# Designing a nanobody against asparagine synthase

The target is asparagine synthase (glutamine-hydrolysing) from Parapedobacter.

Target sequence: MMRMYEVKDRLVTSALFWWYRITNREEAAILQIKTDQLTYLATPDLLNLYRAAKQVEQAQVAGMFIEAGCALGGSAIAIGKAKAKQRAFRIYDAFGMIPAPSDKDEADVHARYDEIKAGKSKGLGGNTYYGYTENLQDVVTSNLAKYGIPIQDNNIRLIKGYFEDTLYITEPVALAHIDCDWYASVMSCLIQIEPNLSPGGKIIFDDYVEWSGCRNAVDEYFSDKDGYVFTRVGRKLHVSKTLR

Starting nanobody, numbered sequentially rather than by an antibody scheme: QVQLQESGGGLVQAGGSLRLSCAASGRTDSLFFMGWYRQAPGKEREFVATIILSGRTGYADSVKGRFTISRDNAKNTVYLQMNSLKPEDTAVYYCAAGNLIRGLGPRPDESEVDYWGQGTQVTVSS

Here is the predicted structure of the unmutated complex.
């Protein structure tokens, strides 16, 4: 038979563990994205994306959220789950075959593009590579709804087309996730997004470490910019605009 | 929390070579740059070389062409290959690392260094 103080101690400990599990439910839902094979992001990078979006939301940074390049929508789900329901979120993607790289992109990028163009790229879990999916926009819309963030109810818009044709920003931006590999695509995003980035806002580059096109565009664009802090979070580059 | 451990210092004659190593341990996945500073007797600590996240490298003018920084990401280790050593290179060499920079150039300001090693002595005899 347990003594009264042992019962009280066990109840307090159980309440702390229960409270901890409740506060981690959103992150548990984010891990389901990996189980559903909706992202190429490693688990730590996916969680860090969610946490960065949550931090920007909690800091009440003015502006919309943007994703440029969403693949099957896994990162879009993570960002959408982090945001306040009514915060505007715009998702830009070709929703199909990516554009050709340019001579500003190095051999790593050209080799990857040639593989994709030849139909040799493999999708997650042996499925069709997302760039070969003809109804990708509908797939992403459905995936968002399955995760409890249908676009109609959550101020989410999917915008199909190449960024130079579609991504024109005239409103404040609080967070942008740039997941487009090629130099021209990254530069098109930066030219529109960075001038509108709010103080305390953040741009997250998915491919800075991995792809020369992203790396070269970012390095060139920010070479003459002040008021930014550059950090590594896992395998991703985070660029934060200072509060002034 | 990051710990930095230097090795490879020692005594060498002018014109000789040494290779310094710096192994990082702890939360190394937060590091944006690693590099080397040095302090000669009676002088202020000065920049020698860095390598940043992108792989770009930077060198002080006094060592350019003679020193090469490189990185082994699997081992979280940076190396400083020091060739054509001069008596003026005599100093304590410190491994340095930091979590952020405020410009993407490969020469972080010393105030951006978050972590320092204990230092390793390099002595170049004439």
């Amino acid at each position: 038979m347990m003594r009264m103080y042992e019962v009280k101690d066990r109840l307090v400990t159980s309440a702390l563990f229960w409270w901890y599990r409740i506060t981690n439910r959103e992150e548990a839902a984010i891990l389901q994205i990996k189980t559903d094979q909706l992202t190429y992001l490693a688990t730590p990078d996916l969680l860090n994306l969610y946490r960065a979006a949550k931090q920007v939301e909690q800091a009440q940074v003015a502006g919309m959220f943007i994703e440029a390049g969403c693949a099957l929508g896994g990162s879009a789900i993570a960002i959408g789950k982090a945001k306040a329901k009514q915060r505007a979120f715009r998702i830009y993607d070709a929703f199909g075959m990516i554009p050709a790289p340019s001579d500003k992109d190095e051999a790593d990028v050209h080799a990857r593009y040639d593989e994709i163009k030849a139909g040799k790229s493999k999708g997650l879990g042996g499925n069709t590579y997302y760039g070969y999916t003809e109804n990708l926009q509908d797939v992403v819309t459905s995936n968002l709804a399955k995760y409890g963030i249908p676009i109609q109810d959550n101020n989410i818009r999917l915008i199909k087309g190449y960024f130079e044709d579609t991504l024109y920003i005239t409103e404040p931006v609080a967070l942008a996730h740039i997941d487009c590999d090629w130099y021209a695509s990254v530069m098109s995003c930066l030219i529109q997004i960075e001038p509108n980035l709010s103080p305390g806002g953040k741009i997250i580059f998915d491919d800075y470490v991995e792809w020369s096109g992203c790396r070269n565009a970012v390095d060139e664009y920010f070479s003459d910019k002040d008021g930014y802090v550059f950090t590594r979070v896992g395998r991703k580059l985070h660029v934060s605009k200072t509060l002034r | 929390q990051v710990q930095l451990q230097e090795s490879g210092g020692g005594l060498v004659q002018a014109g000789g070579s040494l290779r310094l190593s710096c192994a990082a341990s702890g939360r190394t996945d937060s590091l944006f740059f690693m590099g080397w500073y040095r302090q000669a007797p009676g002088k202020e600590r000065e920049f020698v070389a860095t390598i940043i996240l992108s792989g770009r490298t930077g060198y002080a003018d006094s060592v350019k062409g003679r020193f090469t920084i490189s990185r082994d990401n699997a081992k979280n280790t940076v190396y400083l290959q020091m060739n054509s050593l001069k008596p003026e290179d005599t100093a304590v060499y410190y491994c340095a690392a930091g979590n952020l920079i405020r410009g993407l150039g490969p020469r972080p300001d010393e105030s951006e260094v978050d972590y320092w090693g204990q230092g390793t002595q390099v002595t170049v005899s004439s």

All structures and effects on binding described here are computed predictions, not laboratory measurements.

## Trial 1: S54A, L100V, L104V

Problem: Do S54A, L100V and L104V give the target a stronger partner than the starting design, our initial reference?

Solution: No, a far weaker one is predicted. In the reference, binder Ser54 in CDR2 rests against target Tyr208 and Arg215. In CDR3, Leu100 meets target Val229 and Thr231, and Leu104 meets target Val218 and Phe230. The variant cannot be placed reliably. Shorter side chains may fall short of these surfaces, though no single replacement can be blamed.

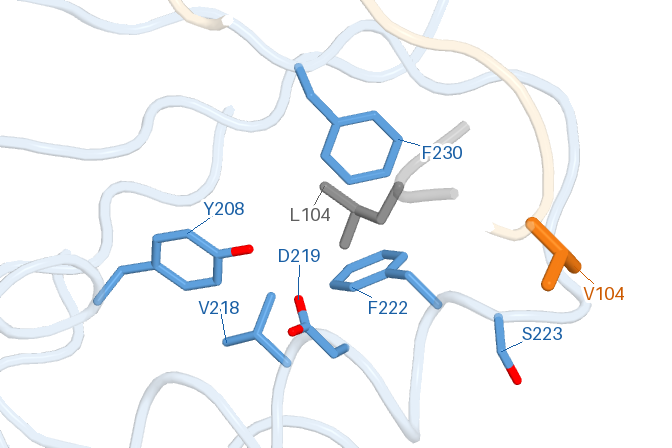
L104V laid onto the reference pose near target Val218 and Phe230, with the old side chain gray, the new one orange and target residues blue. Dashes in these pictures mark polar contacts in a single prediction; the text goes by what most predictions agree on, which may be fewer bonds.

## Trial 2: R102F

Problem: Does R102F reduce binding to the target?

Solution: Yes, predicted binding falls sharply. Binder Arg102 in CDR3 lies against Val229 on a target strand, whereas the Phe102 variant has no dependable bound position. A hydrophobic ring might seem a good neighbour for valine, but it may be unable to reproduce arginine's flexible reach or charge.

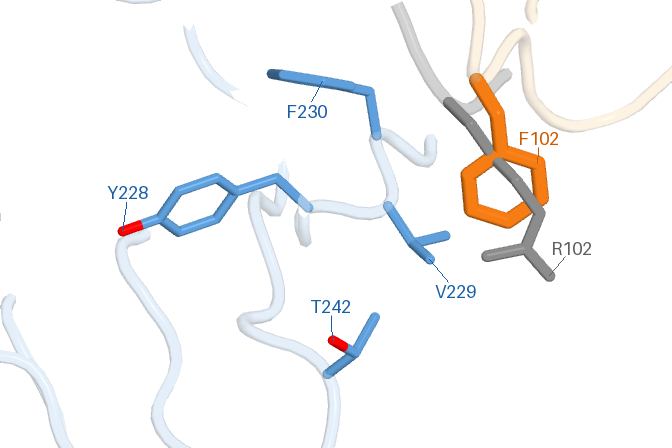
R102F laid onto the reference pose beside target Tyr228, Val229 and Phe230.

## Trial 3: F32E, L53D, R102W

Problem: If a variant with F32E, L53D and R102W were built, would it beat the reference at binding?

Solution: Probably not; it is expected to fall far short. Binder Phe32 in CDR1 originally covers target Phe230, Thr231 and Leu237, while Leu53 in CDR2 contacts target Tyr208 and Arg232. No convincing complex emerges for the variant. Burying carboxylates in place of hydrophobic groups is plausibly costly, but losing binder Arg102 could be enough by itself.

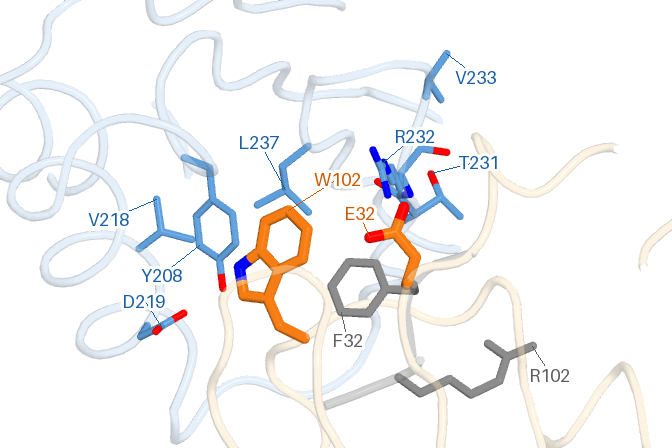
R102W and F32E laid onto the reference pose, with target Thr231, Arg232 and Leu237.

## Trial 4: R102P

Problem: Does R102P sacrifice binding strength?

Solution: Yes, much of the predicted strength is lost. Binder Arg102 contacts target Val229, but with proline the binder's placement becomes uncertain. Proline lacks arginine's length and charge, and its rigidity might also disturb the neighbouring backbone hydrogen bond between binder Ile101 and target Phe230.

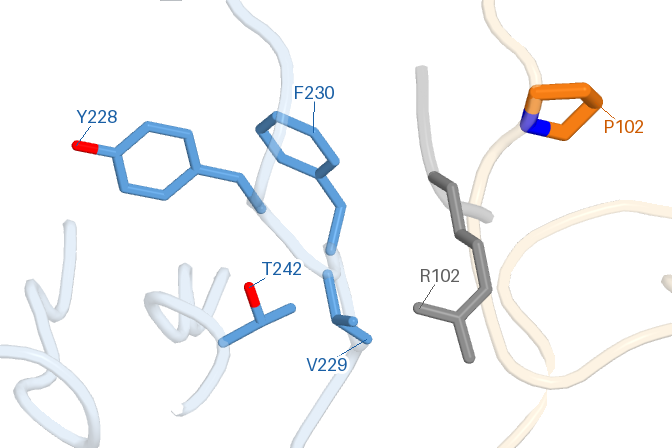
R102P laid onto the reference pose near target Val229 and Phe230.

## Trial 5: S30P, F32V, L100M

Problem: Do S30P, F32V and L100M make a stronger partner than the reference?

Solution: No, the modelled partner is much weaker. Beforehand, binder Ser30 only grazes target Arg232, while binder Phe32 and Leu100 cover the strand from Val229 to Thr231. The new contacts cannot be assigned with confidence. Valine offers less surface than phenylalanine and proline may reshape CDR1, but the three effects are not separated.

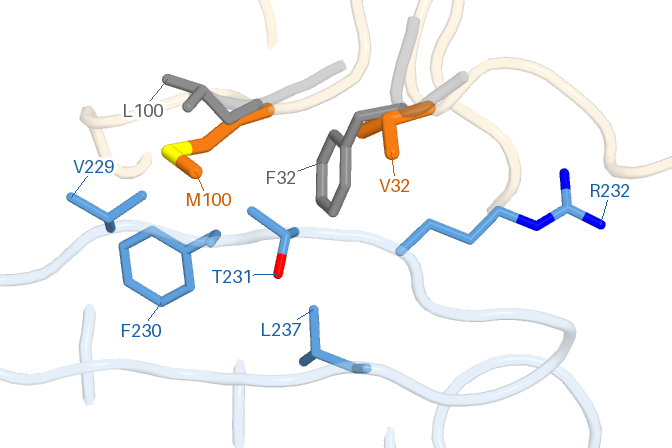
F32V and L100M laid onto the reference pose beside target Val229, Phe230, Thr231 and Leu237.

## Trial 6: P106A

Problem: Does P106A reduce binding to the target?

Solution: No, it increases predicted binding, and the variant becomes the reference. Neither Pro106 nor Ala106 in the binder's CDR3 touches the target consistently, so direct contacts do not explain the gain. Removing proline's backbone restraint may let the loop settle more favorably.

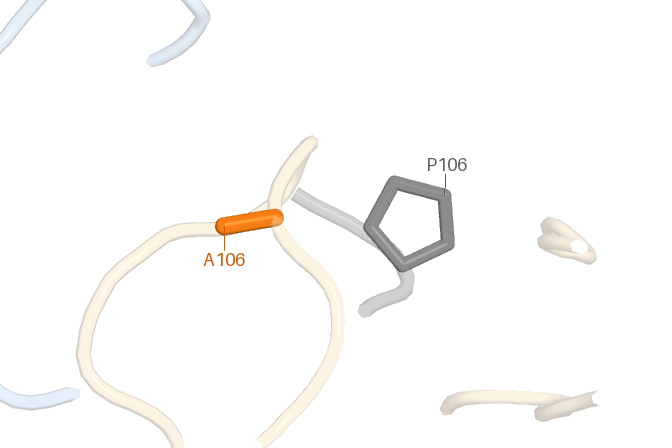
P106A with the old binder laid onto the new pose and no target residue close enough to draw.

## Trial 7: R102G

Problem: Assuming the R102G variant were built, would it beat the reference at binding?

Solution: Probably not; it is predicted to be far worse. Glycine removes the side chain that lies against target Val229, and no trustworthy bound arrangement remains. Phenylalanine, proline and glycine each do badly alone at binder position 102, suggesting that arginine supplies more than its modest contact reveals.

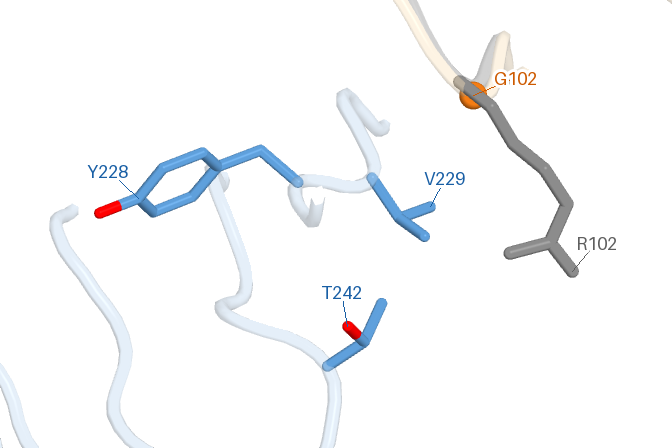
R102G near target Tyr228, Val229 and Thr242.

## Trial 8: F32W, R56G, L104Y

Problem: Do F32W, R56G and L104Y sacrifice binding strength?

Solution: Yes, computed strength drops steeply. In this reference, binder Phe32 sits against target Phe230, Arg232 and Leu237. Binder Arg56 brushes target Asp219, its salt-bridge partner in the starting design, and binder Leu104 meets target Val218, Asp219 and Phe230. The variant's position is unresolved. The larger aromatics may crowd their sites, or glycine may loosen CDR2.

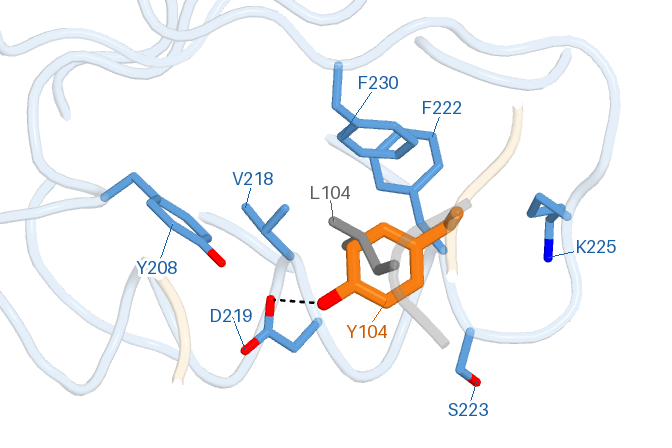
L104Y among target Val218, Asp219, Phe222 and Phe230.

## Trial 9: F32S

Problem: Does F32S give the target a stronger partner than the reference?

Solution: No, a far weaker one is expected. The binder loses the ring that covers target Phe230, Arg232 and Leu237, and no longer docks convincingly. This trial isolates position 32. Together with the mixed trials containing glutamate, valine or tryptophan, it suggests that the patch prefers a hydrophobic group of phenylalanine's size.

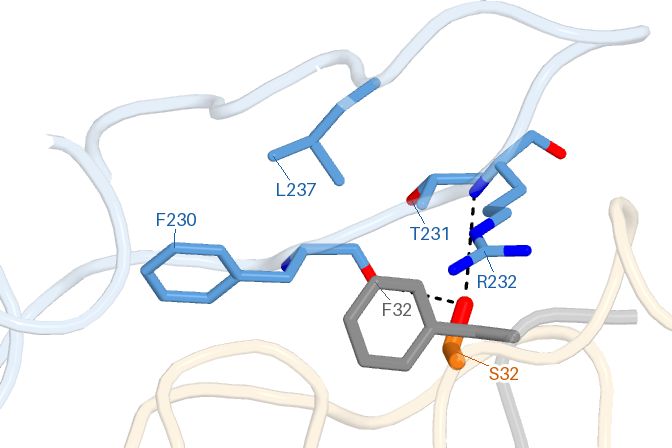
F32S facing target Phe230, Thr231, Arg232 and Leu237.

## Trial 10: E110I

Problem: Does E110I reduce binding to the target?

Solution: No, modelled binding increases, and E110I joins P106A in the reference. Binder position 110 makes no lasting target contact as either glutamate or isoleucine. Elsewhere in CDR3, however, Gly103 gains a backbone-to-backbone hydrogen bond with target Tyr228, and Leu104 gains contact with target Phe222. The benefit seems indirect, perhaps arising from a change in loop shape.

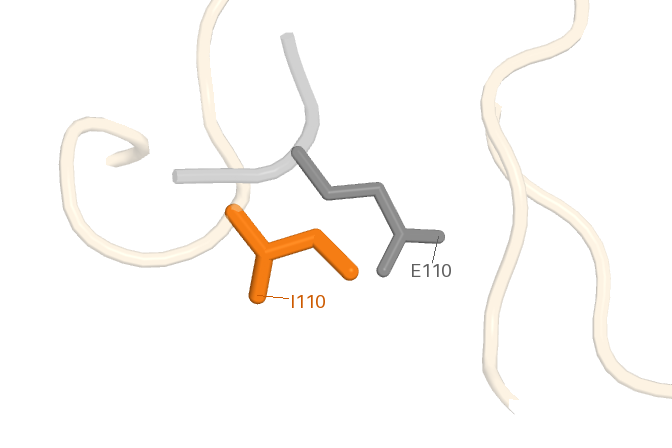
E110I, with no target residue near enough to appear.

## Trial 11: S30T, L31H, L100Q

Problem: Would a variant built with S30T, L31H and L100Q beat the reference at binding?

Solution: Most likely, yes; predicted binding improves, and all three replacements carry forward. Binder Gln100 keeps leucine's contacts with target Val229 and Thr231 and adds a hydrogen bond to Thr231. Binder Thr30 still only skims target Arg232, and His31 retains the backbone hydrogen bond to it. Glutamine's amide suits a threonine neighbour and may explain the gain, although it is not tested alone.

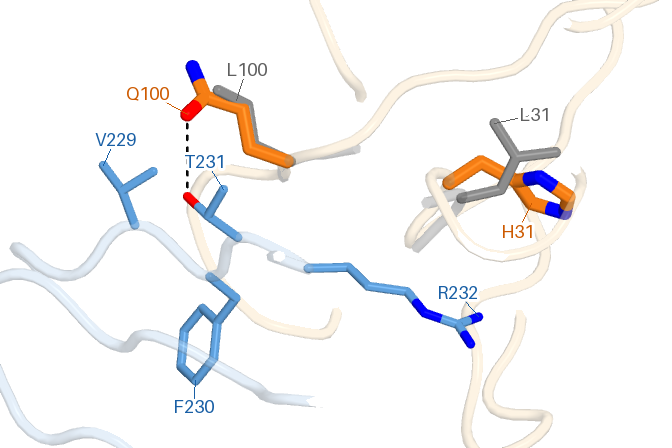
L100Q and L31H alongside target Val229, Phe230, Thr231 and Arg232.

## Trial 12: D114K

Problem: Does D114K sacrifice binding strength?

Solution: No, predicted strength is roughly preserved, and the reference keeps Asp114. Neither aspartate nor lysine at this CDR3 position engages the target steadily, which may be why reversing the charge matters so little.

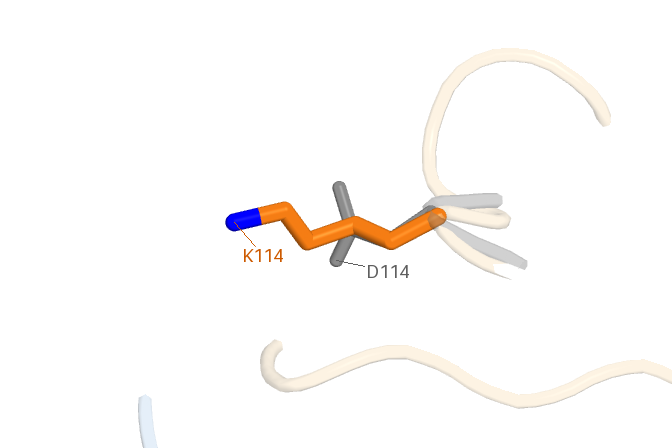
D114K, with no target residue within drawing range.

## Trial 13: T28E, S54F, I101L

Problem: Do T28E, S54F and I101L give the target a stronger partner than the reference?

Solution: No, a weaker one is predicted. Binder Ser54 now hydrogen-bonds to Asp219 on a target helix. Phe54 instead leans on target Val209 and Arg215, and binder Arg56 also loses contact with Asp219. Binder position 28 still grazes target Arg232, and position 101 keeps its backbone bond to target Phe230. The ring's new packing may not repay the losses at Asp219, though the other replacements could contribute.

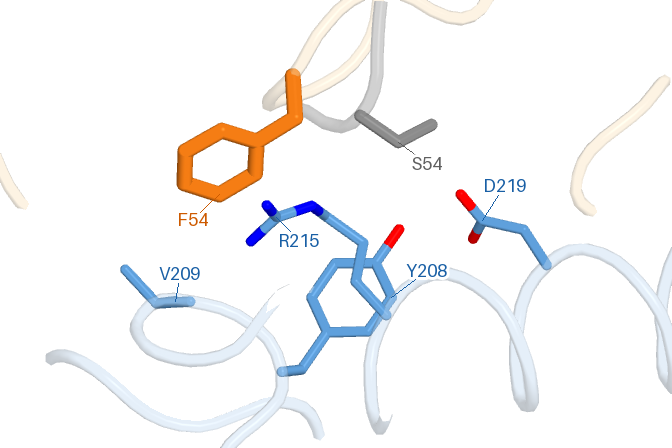
S54F near target Tyr208, Val209, Arg215 and Asp219.

## Trial 14: D29F, H31L, I101K

Problem: Do D29F, H31L and I101K reduce binding to the target?

Solution: Yes, they reduce computed binding. The backbone bonds from binder positions 29 and 31 to target Arg232 survive, as does that from 101 to target Phe230. Binder Phe29 adds contact with target Gly234, but binder Phe32 loses its packing against Arg232. Removing a negative charge near that arginine, or putting lysine beside Phe230, might hurt. The return to Leu31 cannot be judged separately.

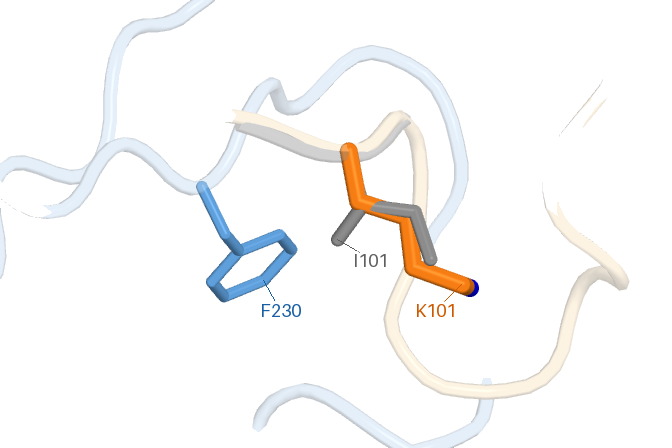
I101K beside target Phe230.

## Trial 15: L53I, G103Y, L104F

Problem: If built, would a variant with L53I, G103Y and L104F outbind the reference?

Solution: Probably not; it is predicted to fall far short. Binder Ile53 keeps target Tyr208 but loses Arg232. Binder Tyr103 touches target Asp226 and gives up glycine's backbone bond to Tyr228. Binder Phe104 adds target Val218 to leucine's contacts with Asp219, Phe222 and Phe230. Extra bulk may push CDR3 out of its strand pairing, though no replacement is isolated.

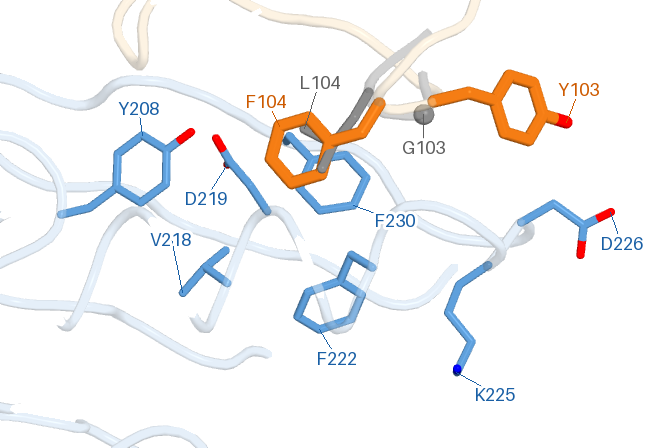
L104F and G103Y with target Val218, Phe222, Asp226 and Phe230.

## Trial 16: I101V

Problem: Does I101V sacrifice binding strength?

Solution: No, modelled strength stays about the same, and the reference keeps Ile101. Binder Val101 preserves the backbone bond with target Phe230 and also packs against it, without evident benefit. Both side chains are hydrophobic and beta-branched, so they probably support the strand pairing similarly.

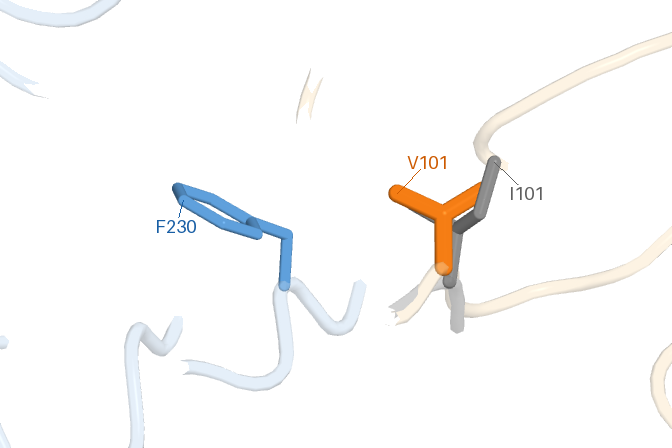
I101V next to target Phe230.

## The overall best design

The best design comes from trial 11 and carries S30T, L31H, L100Q, P106A and E110I. It is predicted to bind far better than the start, with moderate confidence in its interface.

Final sequence: QVQLQESGGGLVQAGGSLRLSCAASGRTDTHFFMGWYRQAPGKEREFVATIILSGRTGYADSVKGRFTISRDNAKNTVYLQMNSLKPEDTAVYYCAAGNQIRGLGARPDISEVDYWGQGTQVTVSS

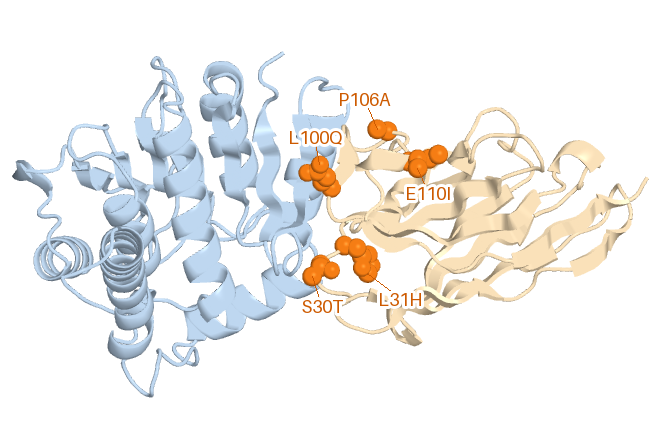
The whole final complex, with the target pale blue, the binder pale orange and side chains that differ from the start as orange spheres.

## What this target wants from a binder

The predictions favor a CDR3 that pairs with the target strand from Tyr228 to Arg232. Binder Asn99, Ile101 and Gly103 make backbone hydrogen bonds with target Arg232, Phe230 and Tyr228 respectively, while Asp29 and His31 in CDR1 add backbone bonds to Arg232.

Around this pairing, they favor well-sized hydrophobic side chains on the binder: phenylalanine at 32 against target Phe230 and Leu237, leucine at 53 against Tyr208 and Arg232, leucine at 104 against Phe222 and Phe230, and isoleucine or valine at 101. Polar target residues are met by binder Gln100 at Thr231, and by Ser54 and Arg56 at Asp219. Single replacements give the clearest support for keeping binder Phe32 and Arg102, and for Ala106 and Ile110, which appear to help without steady target contact.

The predictions argue against replacing binder Arg102 or shrinking Phe32. With less certainty, since these changes come in groups, they also disfavor acids at binder positions 32 and 53, lysine at 101, and bulky rings at 54, 103 and 104, even where a ring adds contacts.